Researcher: An aspartate on a strand sits amid an acidic site on our target, a HicB-like antitoxin domain-containing protein from Pseudomonadota. The binder is an antibody Fv.

Target: MVNLSQYPFEIRPLDEEEGGGFLITFPDFSECISDGETQEEAIRNGLDALRETIAALESTGHPVPEPNSWPVGWIKR

Starting binder: VH: EVQLVQSGAEVKKPGASVKVSCKASGYTFSIFDMHWVRQAPGQGLEWIGYIKPINGYATYRRKFQGRVTMTADTSTSTVYMELSSLRSEDTAVYYCARLSLNILALDYWGQGTLVTVSS VL: DVQVTQSPSSLSASVGDRVTITCRSSQSIPKDDRYNTLSWYLHKPGKAPQLLIYETSNRASGVPDRFSGSGSGTDFTLTISSLQPEDFATYYCQQSEIRLSTFGQGTKVEIK

The predicted pose of the binder on its target:
Amino acid sequence: MVNLSQYPFEIRPLDEEEGGGFLITFPDFSECISDGETQEEAIRNGLDALRETIAALESTGHPVPEPNSWPVGWIKR
Amino acid sequence: EVQLVQSGAEVKKPGASVKVSCKASGYTFSIFDMHWVRQAPGQGLEWIGYIKPINGYATYRRKFQGRVTMTADTSTSTVYMELSSLRSEDTAVYYCARLSLNILALDYWGQGTLVTVSS
Amino acid sequence: DVQVTQSPSSLSASVGDRVTITCRSSQSIPKDDRYNTLSWYLHKPGKAPQLLIYETSNRASGVPDRFSGSGSGTDFTLTISSLQPEDFATYYCQQSEIRLSTFGQGTKVEIK
């Protein structure tokens, strides 16, 4: 079983014009991001997204990025 | 092949509610957010909000807060949008559209559902 | 809230013409922020909208080479290099963030 805690994440607050709340990103995955109204909610949504992204990659035979592999074009902040 | 198939046209009276469905196929339903957009006659596209099918988390544009509810059923790969307290200005074609998070754009759209609100 | 304004509201052009549509956002869109982006859509009567351009300048799959996007900051442009009969439609820009999205009011392109 993949240990989700080995994947780093970043959390950024979003201002009112961005819709408020928080953005969570996972640097090892180019398409695994989420959000929430609070930090706690964003983390919860993010971990759900991470789990399902890994499951989808595995079920389709695609490689799962290793922790700290950080693809090119990563978003700063 | 990605497809989003919506429920059929609805005619409603003011004050009623409508529930539009959007059935997804051809991709992993749970990991893509589903957005709803509408177009009233003679008007442009208007973004309503989105739902995360994986856990039912949803966010709506402020003008719709309190009148719209989005839900998801992962067993049938279907999202629903319910709009309550209908008014004549809610007459529109309602679209579901899948968000691709890696490009932050709506890459696949349903065929649209006409909702007519008339007295 | 973010306002997104397109110009012109409508235009008429002939087949083969170069068409330019502009989009202005009230909020600056950072060049290197993938989580605040500008996209373009085509919408024909009776059809679903179709994604044309994402992240300012990237064509979506299957979109012909005559469509291109450019811009930065608050000002963005969709260009159709040689207008075809199938290109009459209304075009929308969309400013997208993770939790909020706004469409421009649309630009109707009519073929002369």

Modeller: That aspartate is D35. Numbering is sequential along each chain; binder residues are marked heavy or light, and the rest are the target's. All structures and outcomes here are computed rather than measured, so real binding may differ.

Researcher: Light E97, in CDR-L3, hydrogen-bonds to the backbone of E18 and lies against that residue, close to its negative charge. Characterise the effect of light E97S on binding.

Modeller: Favourable: predicted binding improves greatly. Serine still touches E18, and the pose shifts, bringing heavy K52 against N45 and letting heavy Y57 hydrogen-bond to E41. Relief of charge repulsion probably outweighs the lost bond. This becomes the parent, the design that later rounds build on.

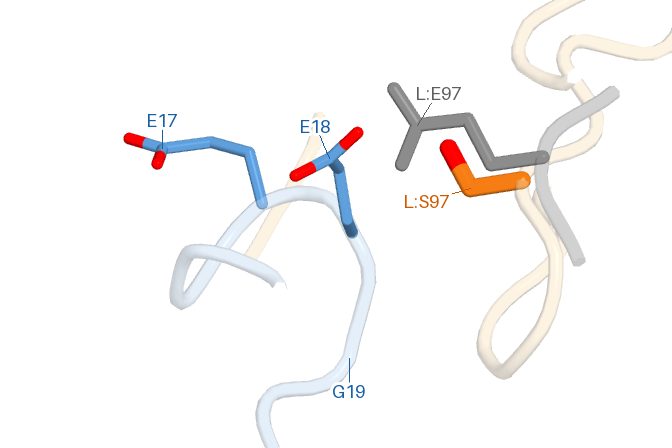
Light E97S beside target E17, E18 and G19, with the old side chain gray, the new one orange and target residues blue. Here and below, any dashes link polar atoms that lie close in one sampled model; some don't hold up in repeat predictions, and the text doesn't count them.

Researcher: Heavy Y50, in CDR-H2, hydrogen-bonds to D35. Evaluate the effect of heavy Y50L on affinity.

Modeller: Predicted affinity decreases sharply. Leucine makes no lasting contact, and the bonds from heavy K52 to S34 and heavy Y57 to E41 also disappear. The tyrosine hydroxyl probably helps position the whole loop.

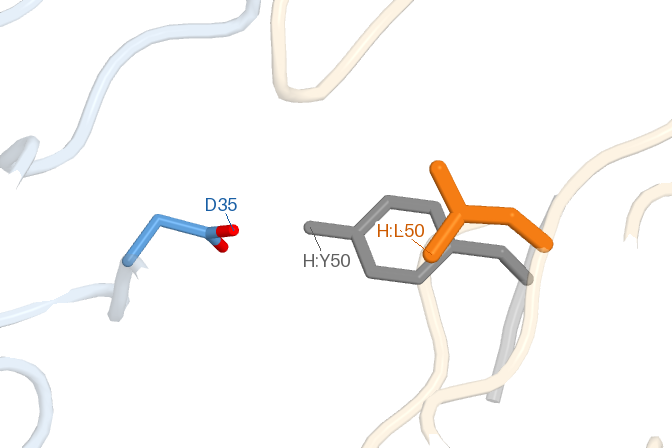
Heavy Y50L with target D35.

Researcher: Nearby, heavy K52 forms a salt bridge with D35, hydrogen-bonds to S34 and touches N45. Will heavy K52I let the binder engage more strongly?

Modeller: No, far less strongly in the prediction. The binder sits differently, with isoleucine against E31 and I33. A hydrocarbon cannot offset the charge of D35, which likely costs the original arrangement.

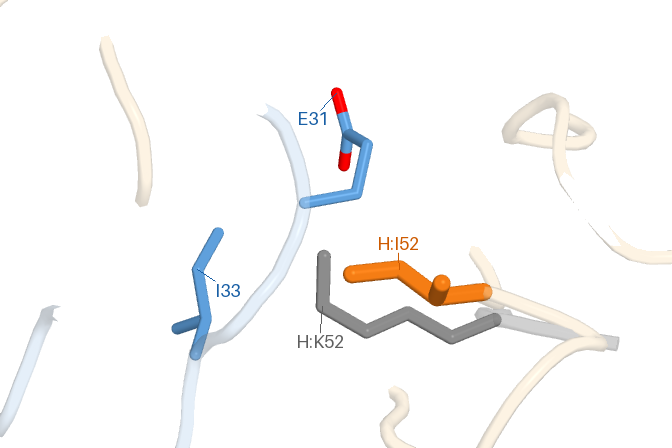
Heavy K52I with target E31 and I33, the parent overlaid on the variant's pose.

Researcher: Heavy Y57 touches G36 and N45 and hydrogen-bonds to E41 and the E37 backbone. Light R99 forms salt bridges with D35 and E37, bonds to the E18 and G20 backbones, and touches L14, G19 and G36. How does binding shift, if at all, with heavy Y57F/light R99L?

Modeller: Modelled binding shifts far downward. In a different pose, phenylalanine meets L23 and the strand from I33 to D35, while leucine touches only L23. Both mutations strip polar groups suited to acidic partners, so either could be responsible.

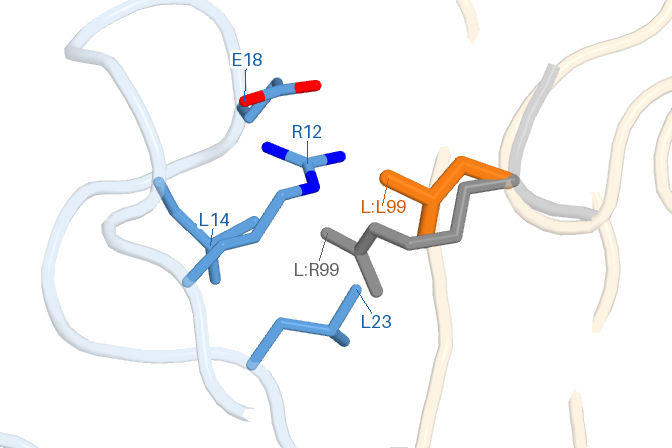
Light R99L with target R12, L14, E18 and L23, the parent overlaid on the variant's pose.

Researcher: Heavy K52 pairs with D35, and light L100 rests on G19. What's the verdict on heavy K52F/light L100P?

Modeller: Unfavourable, with much weaker binding expected. No reliable placement emerges, so the new contacts are unknown. Losing the lysine's charge may hurt again, and proline could distort CDR-L3.

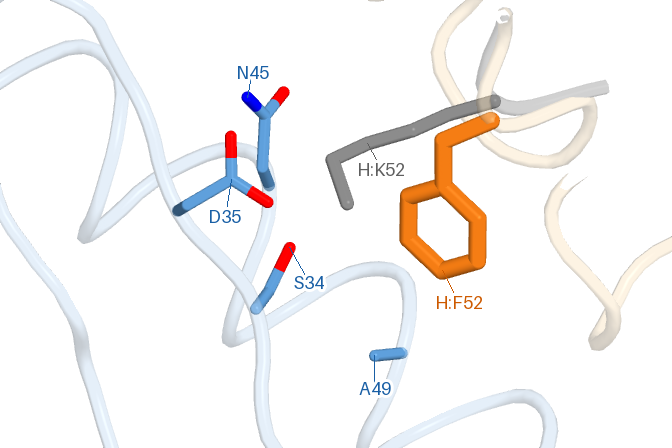
Heavy K52F overlaid on the parent's pose, with target S34, D35, N45 and A49.

Researcher: Heavy N55, in CDR-H2, hydrogen-bonds to N45 and D48 on a target helix. Tell me whether heavy N55F gains or loses affinity.

Modeller: It loses a great deal of predicted affinity, and the binder's position becomes uncertain. A bulky ring with no hydrogen-bonding groups probably fits this polar patch poorly.

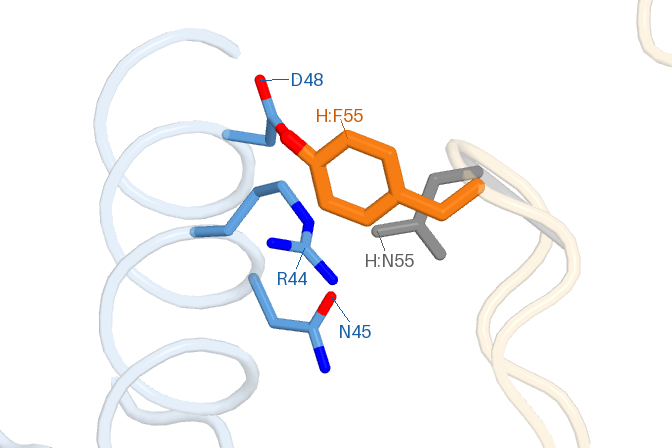
Heavy N55F with target R44, N45 and D48.

Researcher: Light S97 touches E18, while light R99 bridges D35 and E37. Characterise the effect of light S97Y/R99K.

Modeller: Unfavourable: computed binding suffers badly. The pose shifts, and tyrosine finds no stable partner. Lysine keeps L14 and the D35 salt bridge but loses E37 and the backbone bonds. Charge alone may not replace arginine's broad, forked head, though the tyrosine could also be to blame.

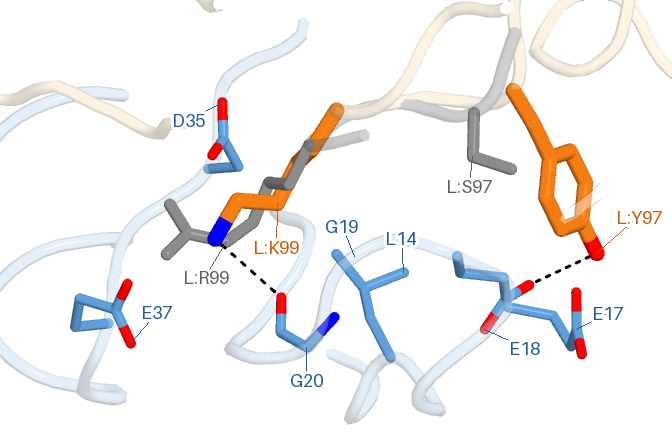
Light S97Y/R99K with target L14, E18, G20, D35 and E37.

Researcher: Heavy Y57 bonds to E37 and E41, and heavy N102, in CDR-H3, lies against E31. Evaluate heavy Y57Q/N102K for affinity.

Modeller: Predicted affinity decreases. Lysine gains a salt bridge with E31, but glutamine bonds only to N45, and heavy N55 loses its bond to D48. The new charge pair apparently cannot repay the losses in CDR-H2.

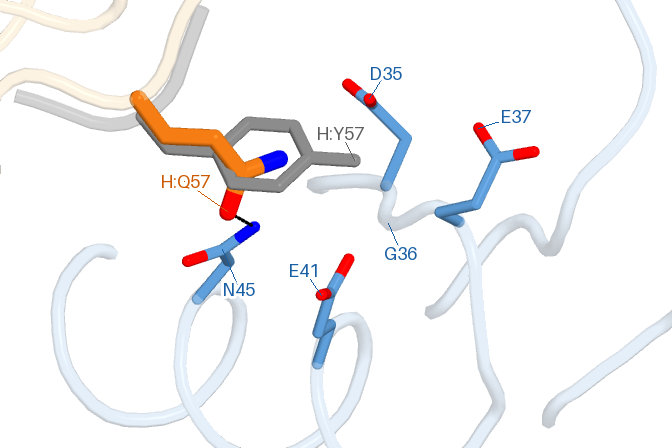
Heavy Y57Q with target G36, E37, E41 and N45.

Researcher: Heavy S30, in CDR-H1, hydrogen-bonds to E52, and light R99 pairs with D35 and E37. Will heavy S30E/light R99E engage the target more strongly?

Modeller: No, it is expected to engage far less strongly, and no dependable complex emerges. Both mutations put acids where the parent faces acids, so repulsion is the likely cause.

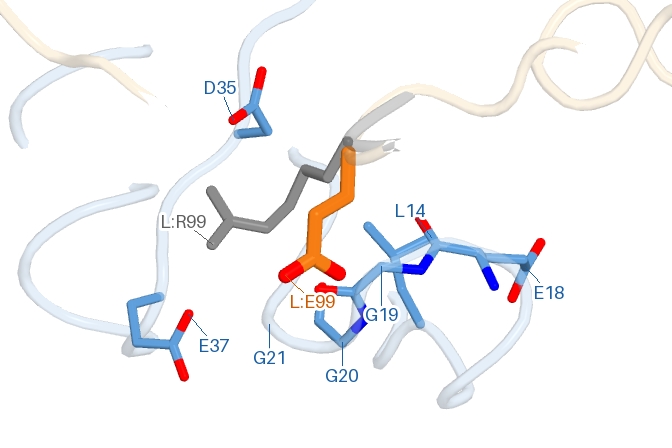
Light R99E overlaid on the parent's pose, with target L14, G20, D35 and E37.

Researcher: With heavy S30 bonded to E52 and light S97 against E18, how does binding shift for heavy S30T/light S97R?

Modeller: It shifts downward in the prediction. Threonine preserves the E52 bond and arginine touches E17 and E18, without a salt bridge. Light N36 leaves E18, while light D33 approaches its like charge. That rearrangement may be the cost, but the contacts give no clear answer.

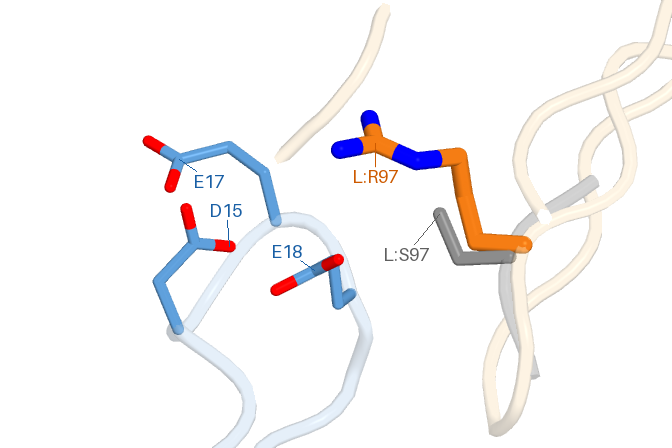
Light S97R with target D15, E17 and E18.

Researcher: Heavy I54 rests against D48 and E52, whereas light D32, in CDR-L1, has no stable contact in the parent. What's the verdict on heavy I54V/light D32S?

Modeller: Favourable: modelled binding improves. Valine keeps the same helix contacts, and serine stays free of the target. Neighbouring light D33 gains a salt bridge with R12, though it also nears E18. That bridge, or less negative charge overall, may help, but neither mutation is tested alone. Both join the parent.

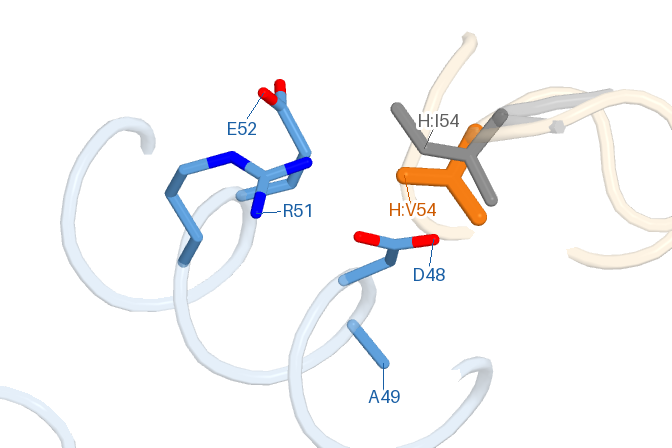
Heavy I54V with target D48, A49, R51 and E52.

Researcher: Heavy I103, in CDR-H3, has no regular target partner, while light R99 still holds D35, E37 and G20. Does heavy I103L/light R99G gain or lose affinity?

Modeller: It loses heavily in computed affinity, and the binder cannot be placed with confidence. Removing the arginine side chain and its salt bridges seems a likelier cause than the conservative leucine swap.

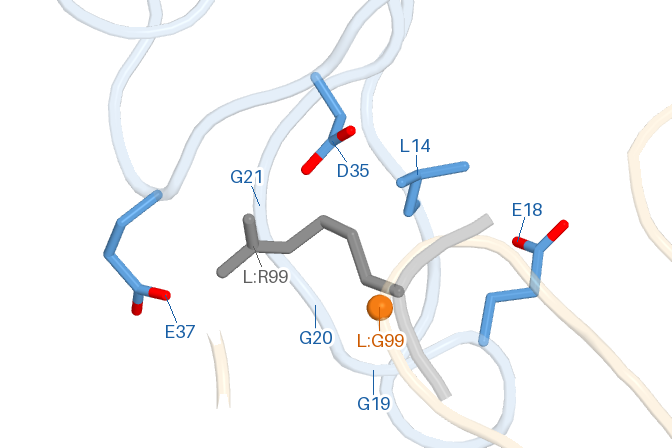
Light R99G overlaid on the parent's pose, with target L14, G20, D35 and E37.

Researcher: Heavy N55 bonds to N45 and D48, and heavy N102 now hydrogen-bonds to E31. Characterise the effect of heavy N55T/N102E.

Modeller: Unfavourable: predicted binding suffers greatly. Threonine touches D48 without those bonds, glutamate faces the like charge of E31, and heavy K52 loses S34 and N45. Lost bonding and added repulsion plausibly both contribute.

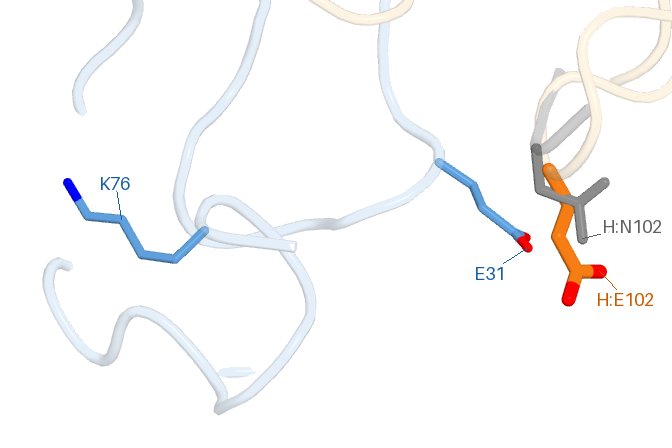
Heavy N102E with target E31 and K76.

Researcher: Light Q27, in CDR-L1, lies against E17. Evaluate the effect of light Q27H.

Modeller: There is no discernible effect on predicted affinity. Histidine touches E17 too, suggesting some tolerance here. The parent keeps glutamine.

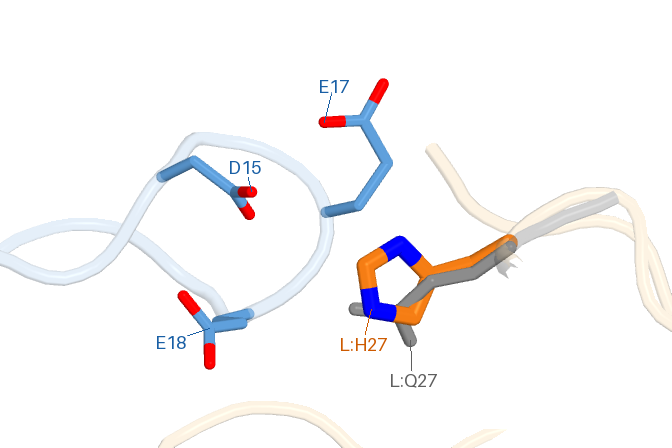
Light Q27H with target D15, E17 and E18.

Researcher: Heavy N55 bonds to N45 and D48, and light R34 just grazes the target's S30. Will heavy N55M/light R34S engage more strongly?

Modeller: No, much less strongly, as modelled. Methionine rests on D48 without hydrogen bonds, serine has no lasting contact, and heavy K52 again loses its bond to S34. As in earlier rounds, the missing asparagine amide is the likely problem, though the light mutation may add to it.

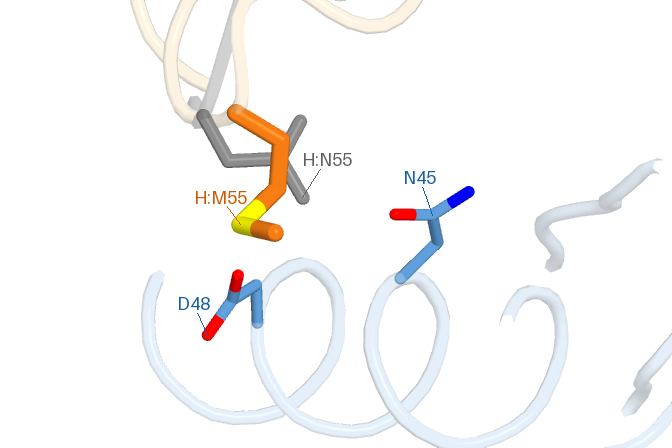
Heavy N55M with target N45 and D48.

Researcher: Heavy L104, in CDR-H3, makes no consistent contact, and light I98, in CDR-L3, sits against L23 and D35. How does binding shift with heavy L104F/light I98V?

Modeller: Predicted binding shifts upward. Valine keeps those contacts and adds L14, while phenylalanine stays off the target. Light R99 regains a backbone bond to E18 lost in the previous parent change, although light Y35 leaves L23 and light N36 leaves E18. The smaller valine may seat its loop better, or phenylalanine may act indirectly. Both are kept.

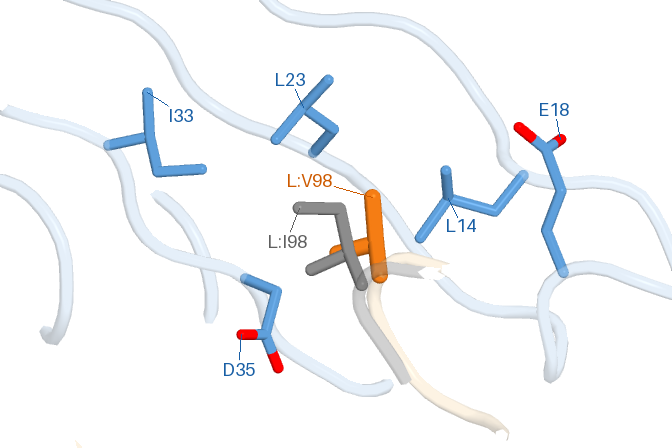
Light I98V with target L14, E18, L23, I33 and D35.

Researcher: Which design comes out best overall?

Modeller: The one carrying heavy I54V/L104F and light D32S/E97S/I98V, which is predicted to bind far better than the start.

Its sequence: VH: EVQLVQSGAEVKKPGASVKVSCKASGYTFSIFDMHWVRQAPGQGLEWIGYIKPVNGYATYRRKFQGRVTMTADTSTSTVYMELSSLRSEDTAVYYCARLSLNIFALDYWGQGTLVTVSS VL: DVQVTQSPSSLSASVGDRVTITCRSSQSIPKSDRYNTLSWYLHKPGKAPQLLIYETSNRASGVPDRFSGSGSGTDFTLTISSLQPEDFATYYCQQSSVRLSTFGQGTKVEIK

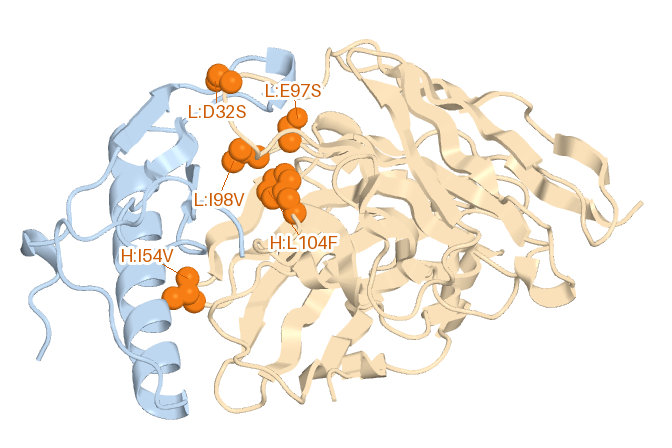
The whole final complex, with the target pale blue, the binder pale orange and side chains that differ from the start as orange spheres.

Researcher: What does this target want from a binder?

Modeller: The predictions favour positive charges and hydrogen-bond donors around D35: tyrosine at heavy 50, lysine at heavy 52, and arginine at light 99, which also reaches E37. Along the helix, they favour asparagine at heavy 55 for N45 and D48, and tyrosine at heavy 57 for E41. Beside E18, a small neutral serine at light 97 does much better than glutamate. Compact valines suit heavy 54 and light 98, though the evidence for these, as for heavy 57 and light 99, comes from paired mutations.

They disfavour placing more acids opposite the target's acids and trading the central polar side chains for hydrophobic ones. Extra positive charge is no sure gain either: it seems to count most where the surrounding hydrogen bonds stay intact.